A lone methionine sits among the alanines of a helix in the target, a type II toxin-antitoxin system HicB family antitoxin from Chloroflexota. This helix and a nearby loop form the site considered here, and the binder is a nanobody of 122 residues. All structures and binding changes come from a computational model assessing predicted interfaces, not from measurement.

Target sequence: MMNSAVALDEAVIPVTVDYLEQDRVYKVSCPMLPGCHAWGRTLDAAIQAMPDNVRAMIAARLANGSPVPTSLAHLRADTRLVIRVVPA

Starting nanobody: QVQLQESGGGLVQAGGSLRLSCAASGSTSLILAMGWYRQAPGKEREFVATITKPGELFYADSVKGRFTISRDNAKNTVYLQMNSLKPEDTAVYYCAVIALSRSRSEGFKRYWGQGTQVTVSS

Predicted complex (target, then binder):
Amino acid sequence: MMNSAVALDEAVIPVTVDYLEQDRVYKVSCPMLPGCHAWGRTLDAAIQAMPDNVRAMIAARLANGSPVPTSLAHLRADTRLVIRVVPA
Amino acid sequence: QVQLQESGGGLVQAGGSLRLSCAASGSTSLILAMGWYRQAPGKEREFVATITKPGELFYADSVKGRFTISRDNAKNTVYLQMNSLKPEDTAVYYCAVIALSRSRSEGFKRYWGQGTQVTVSS
């Protein structure tokens, strides 16, 4: 759904990328949420899976009382997660 | 919008085992995590275990090595295998689901099952 021109409804999620040569898959990881990963046969596939995995990890941390970074604690269902690859 | 049906509780002797089940129905495509909490008499409800949509597992320290959470995605069902049960595991166990909210003002919504009693006798 479209955001208004005045309100940004996006959150930037930094990820690092590893290529697992033996398995021939890409693995992306979110440094802000240790343990949050996605895999794919292509980098694009791994990146595209990451928004759901980020939300699932936030849900798990809310469930068990673990810390959630403040910028991620208030994500709305309609906030677009923008995946940004960063150096490891 | 998510309904939870629990089963598997009961009375068991210390050292014994039980397996809890919780089936989810309704708006299950929005589910991000399914898990278990417990509440003993006079205590606050505490986290036991959760499994996330991509399959990562989380346990409370008090149950690690004794309890195993698993799921059957085709049935939208989560299980809690409880081994080596102790009297201090006695509690009402609640299935819980965290899902995306359709509300623009909320990101996550939690749903609870009815609870099932687990009693571990010495």

Numbering is sequential along each chain rather than by an antibody scheme. Every change is made to the nanobody, and each variant is compared with the template, the best design up to that point.

## Variant 1: Thr50Val

Thr50 lies in CDR2 and has no assignable contacts, because the starting design cannot be placed confidently on the target. Applied to this binder, Thr50Val is predicted to be beneficial for binding, and the variant becomes the template. Val50 rests against target Ala60. Valine keeps threonine's shape but trades a hydroxyl for a methyl group, which probably suits this nonpolar patch.

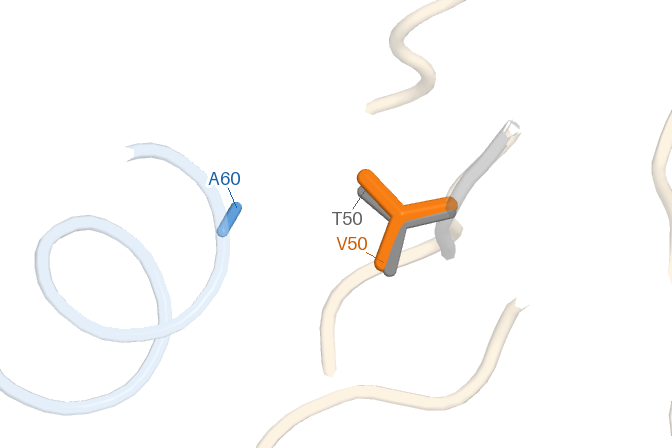
Thr50Val beside target Ala60, with the old side chain in gray, the new one in orange and the target in blue. These views use one predicted model apiece and draw its polar contacts as dashes; a bond that most other predictions lack is treated as absent in the text.

## Variant 2: Glu56Asp

Glu56, also in CDR2, grazes target Gly35 and Met57. If it were shortened to aspartate, binding would probably be improved, so the change is kept. Asp56 makes no steady target contact, leaving the gain without a clear structural explanation.

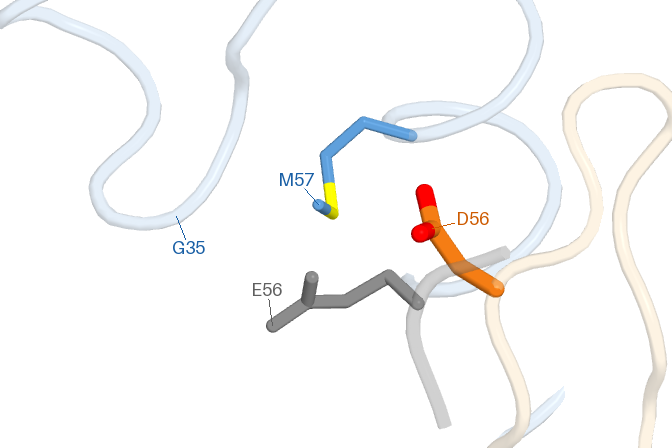
Glu56Asp with target Gly35 and Met57.

## Variant 3: Thr52Ile

Thr52 in CDR2 sits against target Ala56. For the Thr52Ile variant, we'd expect binding to be far weaker than the template's, and threonine stays. The complex no longer has a reliable predicted arrangement, perhaps because the larger side chain cannot fit so near the helix.

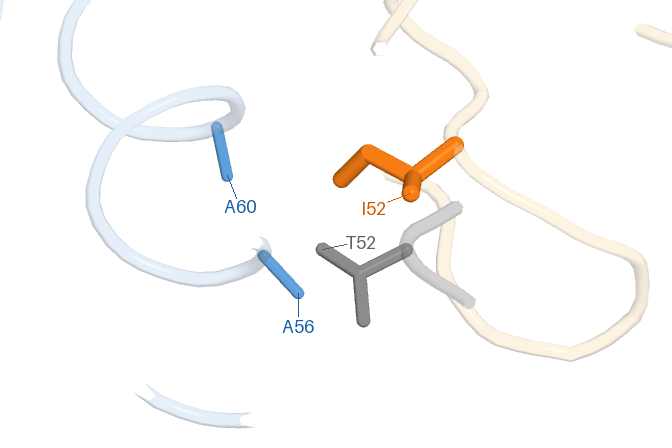
Thr52Ile with target Ala56 and Ala60.

## Variant 4: Ala33Val

Ala33 in CDR1 only just reaches target Ala59. In the modelled complex, Ala33Val is an affinity-enhancing change, and it joins the template. Val33 packs against both Ala59 and Ala60 of the target. Alanines leave shallow spaces on a helix surface, which valine's extra methyl groups plausibly fill.

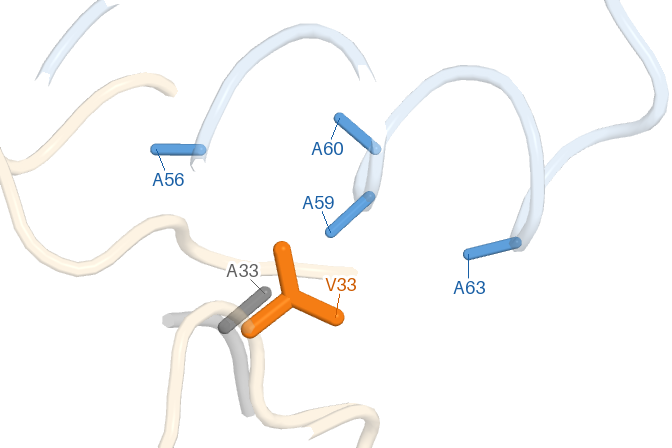
Ala33Val with target Ala56, Ala59, Ala60 and Ala63.

## Variant 5: Pro54Ser

Pro54 in CDR2 lies against target Asn53 and Ala56. Replacing it with serine is predicted to be detrimental to binding, so proline is retained. Ser54 merely brushes target Asn53. Elsewhere, the binder's Val50 regains contact with target Ala60, and its Arg104 forms a backbone hydrogen bond to target Arg76, bringing like charges close. The loss likely reflects the missing proline ring, which both packs and stiffens the loop.

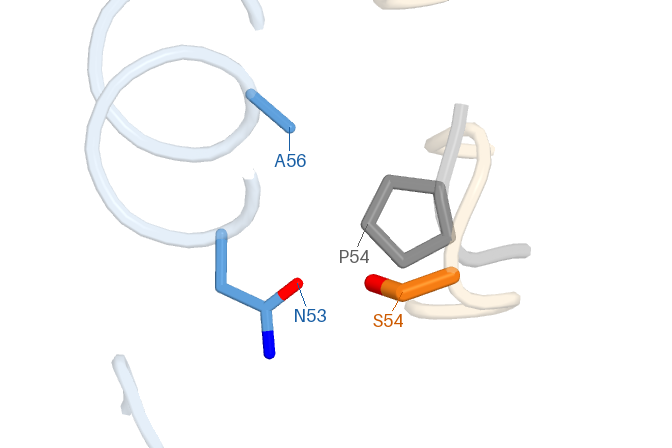
Pro54Ser with target Asn53 and Ala56.

## Variant 6: Val33Phe

Val33 covers target Ala59 and Ala60. If Val33Phe were made, binding would probably be severely compromised, and the change is dropped. No dependable placement remains. A space that accommodates valine seems too shallow for an aromatic ring.

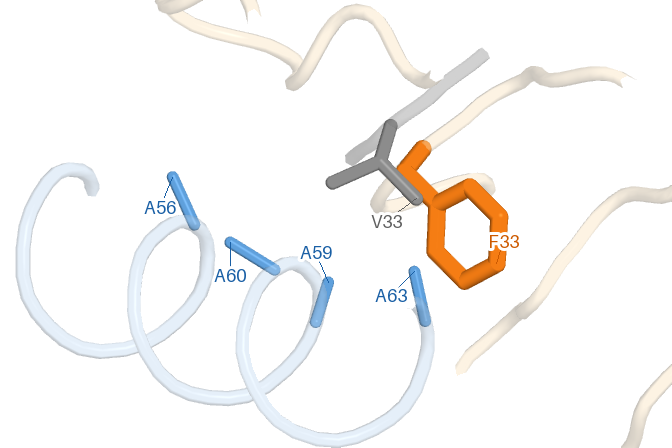
Val33Phe with target Ala56, Ala59, Ala60 and Ala63.

## Variant 7: Thr52Ser

In the current template, Thr52 lightly touches target Ala56 and Ala60. With serine here, we'd expect stronger binding, and this variant becomes the template. Ser52 skims only target Ala56, while the binder's Arg104 gains a salt bridge with target Asp78 and a backbone hydrogen bond to the like-charged target Arg76. Together with the isoleucine result, this suggests that a small side chain lets the nanobody settle better against the helix.

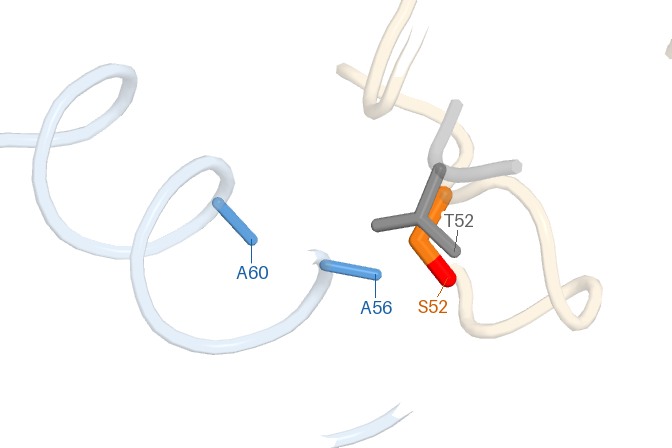
Thr52Ser with target Ala56 and Ala60.

## Variant 8: Glu106Asp

Glu106 in CDR3 makes glancing contact with target Arg76 and Ala77. In the modelled complex, Glu106Asp is an affinity-neutral change, and the template stands. Asp106 still grazes target Arg76. With the charge preserved and the contact marginal, length appears to matter little.

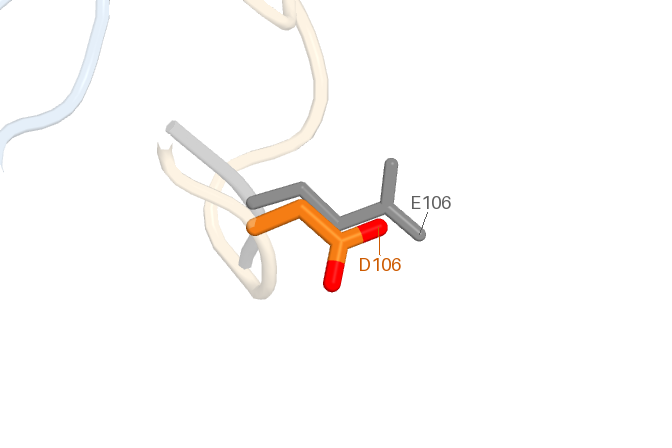
Glu106Asp, with no target residue near enough to be drawn.

## Variant 9: Leu100Val

Leu100 in CDR3 packs against target Arg55 and Ala77. Leu100Val is predicted to be neutral for binding and is not carried forward. Val100 reaches only target Ala77, but the binder's Glu106 gains a hydrogen bond with that residue, backbone to backbone. The two effects may offset each other.

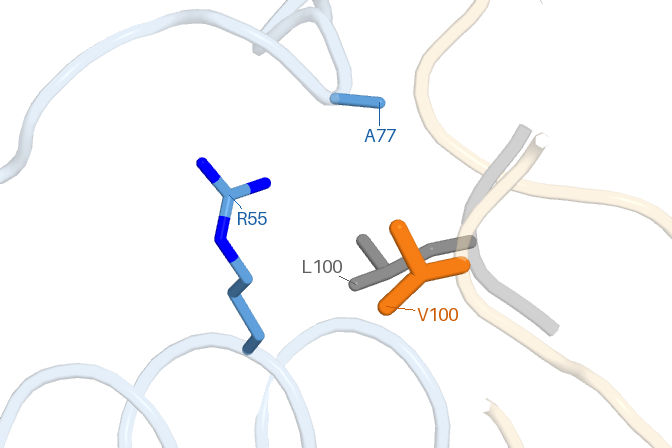
Leu100Val with target Arg55 and Ala77.

## Variant 10: Asp56Ser

The binder's Asp56 now sits at the edge of contact with target Met57. If it became serine, binding would probably be compromised, so aspartate remains. Ser56 has no lasting target contact. Aspartate thus fares better than either glutamate or serine, possibly through an effect on CDR2's shape, though the contacts do not explain the preference.

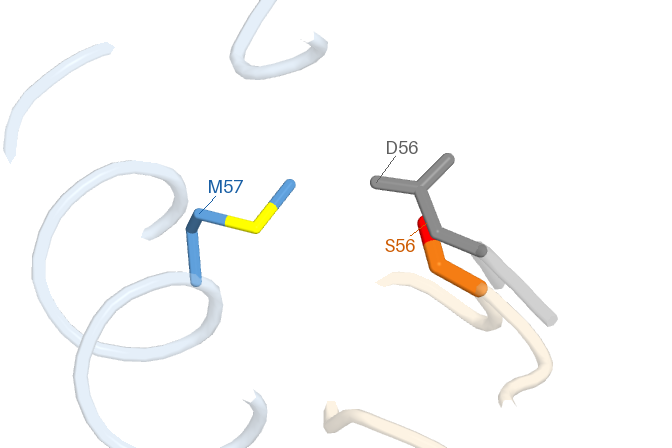
Asp56Ser with target Met57.

## Variant 11: Arg104Asp

Arg104 in CDR3 forms a salt bridge with target Asp78 and a backbone hydrogen bond to target Arg76, whose positive charge lies close to its own. For the Arg104Asp variant, we'd expect binding on par with the template's, and arginine stays. Asp104 has no steady partner. The binder's Arg102 now packs on target Ala77, while its Ile98 loses contact with target Leu62. Attraction and repulsion may have roughly cancelled around Arg104, making the salt bridge less valuable than it looks.

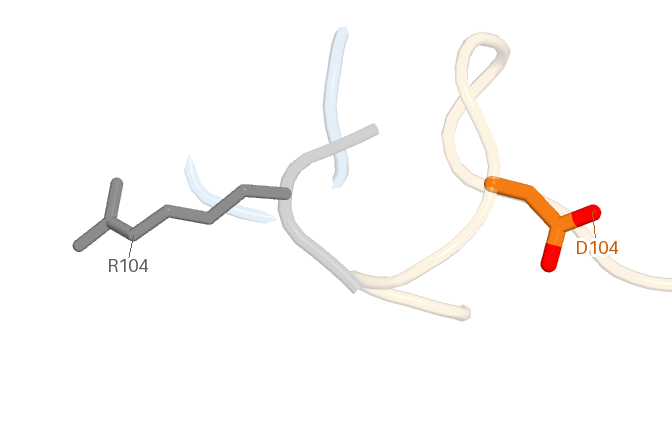
Arg104Asp, with the old binder laid onto the new pose and no target residue near enough to be drawn.

## Variant 12: Ser101Lys

Ser101 in CDR3 brushes target Ala77. In the modelled complex, Ser101Lys is an affinity-reducing change, and it is set aside. Lys101 makes the same faint contact, so the contacts offer no explanation. Another positive charge in an arginine-rich loop, near the target's own arginines, may be unfavorable.

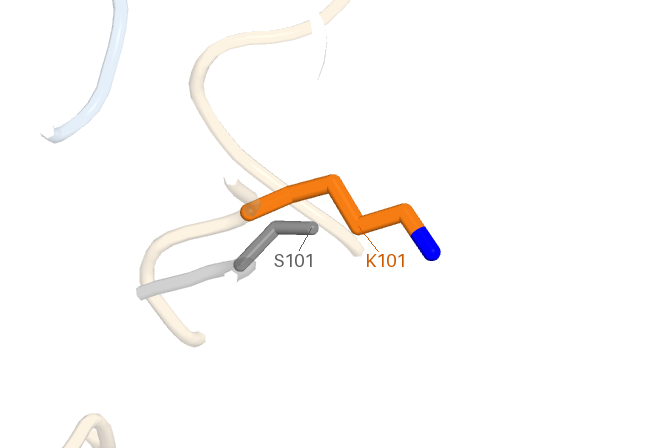
Ser101Lys, with no target residue close enough to appear.

## Variant 13: Arg102Lys

Arg102 in CDR3 also has only slight contact with target Ala77. Arg102Lys is predicted to be neutral for binding, leaving the template unchanged. Lys102 makes no steady contact. The charge is conserved, and the lost touch was probably worth little.

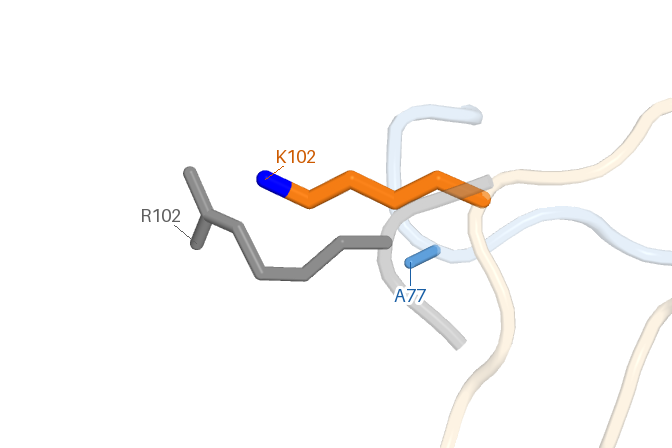
Arg102Lys with target Ala77.

## Variant 14: Val33Ile and Ser52Thr

Val33 packs on target Ala59 and Ala60, and Ser52 grazes target Ala56. If Val33Ile and Ser52Thr were made together, binding would probably be greatly compromised, so neither is kept. Ile33 retains valine's partners, and Thr52 lightly touches target Ala56 and Ala60. However, the binder's Val50 loses contact with target Ala63, and its Arg104 loses the salt bridge to target Asp78. Added bulk may hold the nanobody off the helix. Threonine was already less favored than serine, but isoleucine's share cannot be isolated.

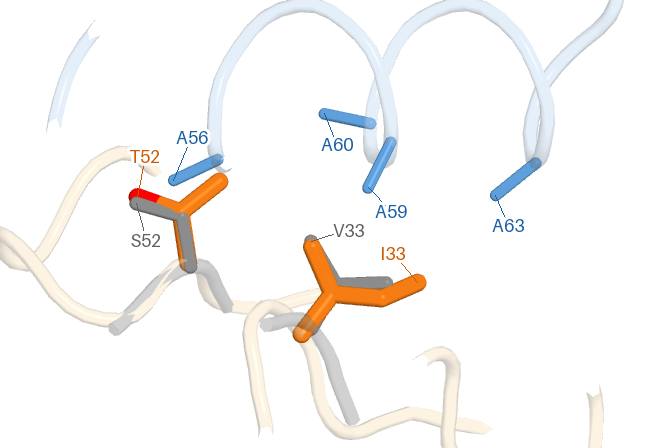
Val33Ile and Ser52Thr with target Ala56, Ala59, Ala60 and Ala63.

## Variant 15: Leu32Ala

Leu32 in CDR1 spans target Arg55, Ala56 and Ala59. For Leu32Ala, we'd expect much weaker binding than the template's, and leucine is retained. Ala32 scarcely reaches these residues. The binder's Ser101 gains a main-chain hydrogen bond with target Ala77, but its Arg104 loses both the hydrogen bond to target Arg76 and the salt bridge to target Asp78. Leucine probably serves as a hydrophobic anchor that alanine is too short to replace.

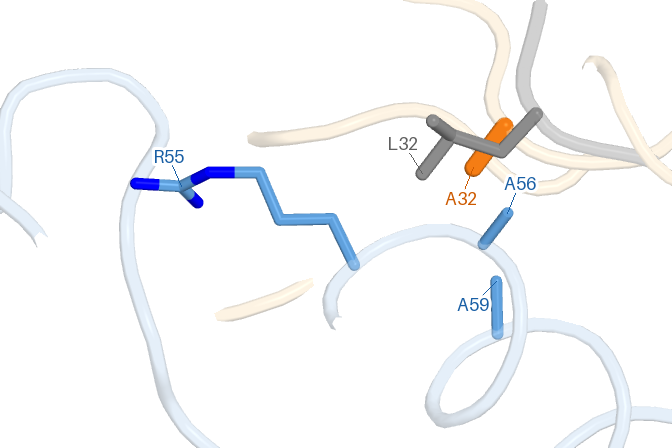
Leu32Ala with target Arg55, Ala56 and Ala59.

## Variant 16: Arg102Tyr and Glu106Ser

Arg102 grazes target Ala77, and Glu106 grazes target Arg76 and Ala77. In the modelled complex, Arg102Tyr with Glu106Ser is an affinity-enhancing pair, and both enter the template. Tyr102 packs on target Ala77, Ser106 has no steady contact, and the binder's Gly107 gains a backbone-to-backbone hydrogen bond with target Leu75. Meanwhile, the binder's Leu100 leaves target Arg55, and the Arg104 salt bridge to target Asp78 disappears. Ring packing and a repositioned backbone may outweigh these losses, but neither change can be credited alone.

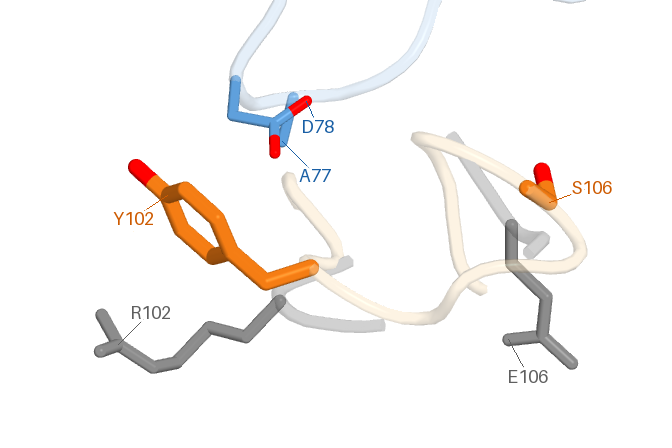
Arg102Tyr and Glu106Ser with target Ala77 and Asp78.

## The resulting design

Variant 16 is the best design overall, combining Ala33Val, Thr50Val, Thr52Ser, Glu56Asp, Arg102Tyr and Glu106Ser. Its interface is modelled with confidence, and it is predicted to bind far better than the starting nanobody.

Final nanobody: QVQLQESGGGLVQAGGSLRLSCAASGSTSLILVMGWYRQAPGKEREFVAVISKPGDLFYADSVKGRFTISRDNAKNTVYLQMNSLKPEDTAVYYCAVIALSYSRSSGFKRYWGQGTQVTVSS

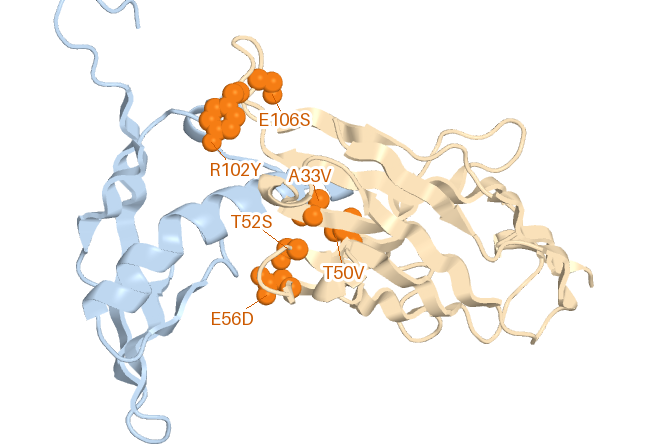
The whole final complex, with the target in pale blue, the binder in pale orange and side chains that differ from the start as orange spheres.

## What this target wants

The predictions favor a close-fitting, nonpolar surface against the target's helix. On the binder, this means leucine at 32 across target Arg55, Ala56 and Ala59, valine at 33 over target Ala59 and Ala60, and valine at 50, finally against target Ala63. They also favor proline at 54, a small serine at 52 and, for unclear reasons, aspartate at 56.

Several untested binder residues complete the modelled interface. Phe58 covers target Met57 and Ala60, Phe47 meets target Ala63 and Asn64, and Ile98 and Phe108 pack around target Ala59 and Leu62. Tyr37 and Arg110 hydrogen-bond to the target backbone at Ala63 and Leu62, respectively.

At the target's loop, the favored CDR3 places Leu100 and Tyr102 against target Ala77, carries serine at 106 and pairs Gly107's backbone with target Leu75. Valine is tolerated at 100, and the salt bridge from 104 appears dispensable.

The predictions argue against lysine at binder position 101 and, above all, against a poor fit at the helix: an aromatic ring at 33, extra bulk at 52, or the loss of packing from Leu32 or Pro54.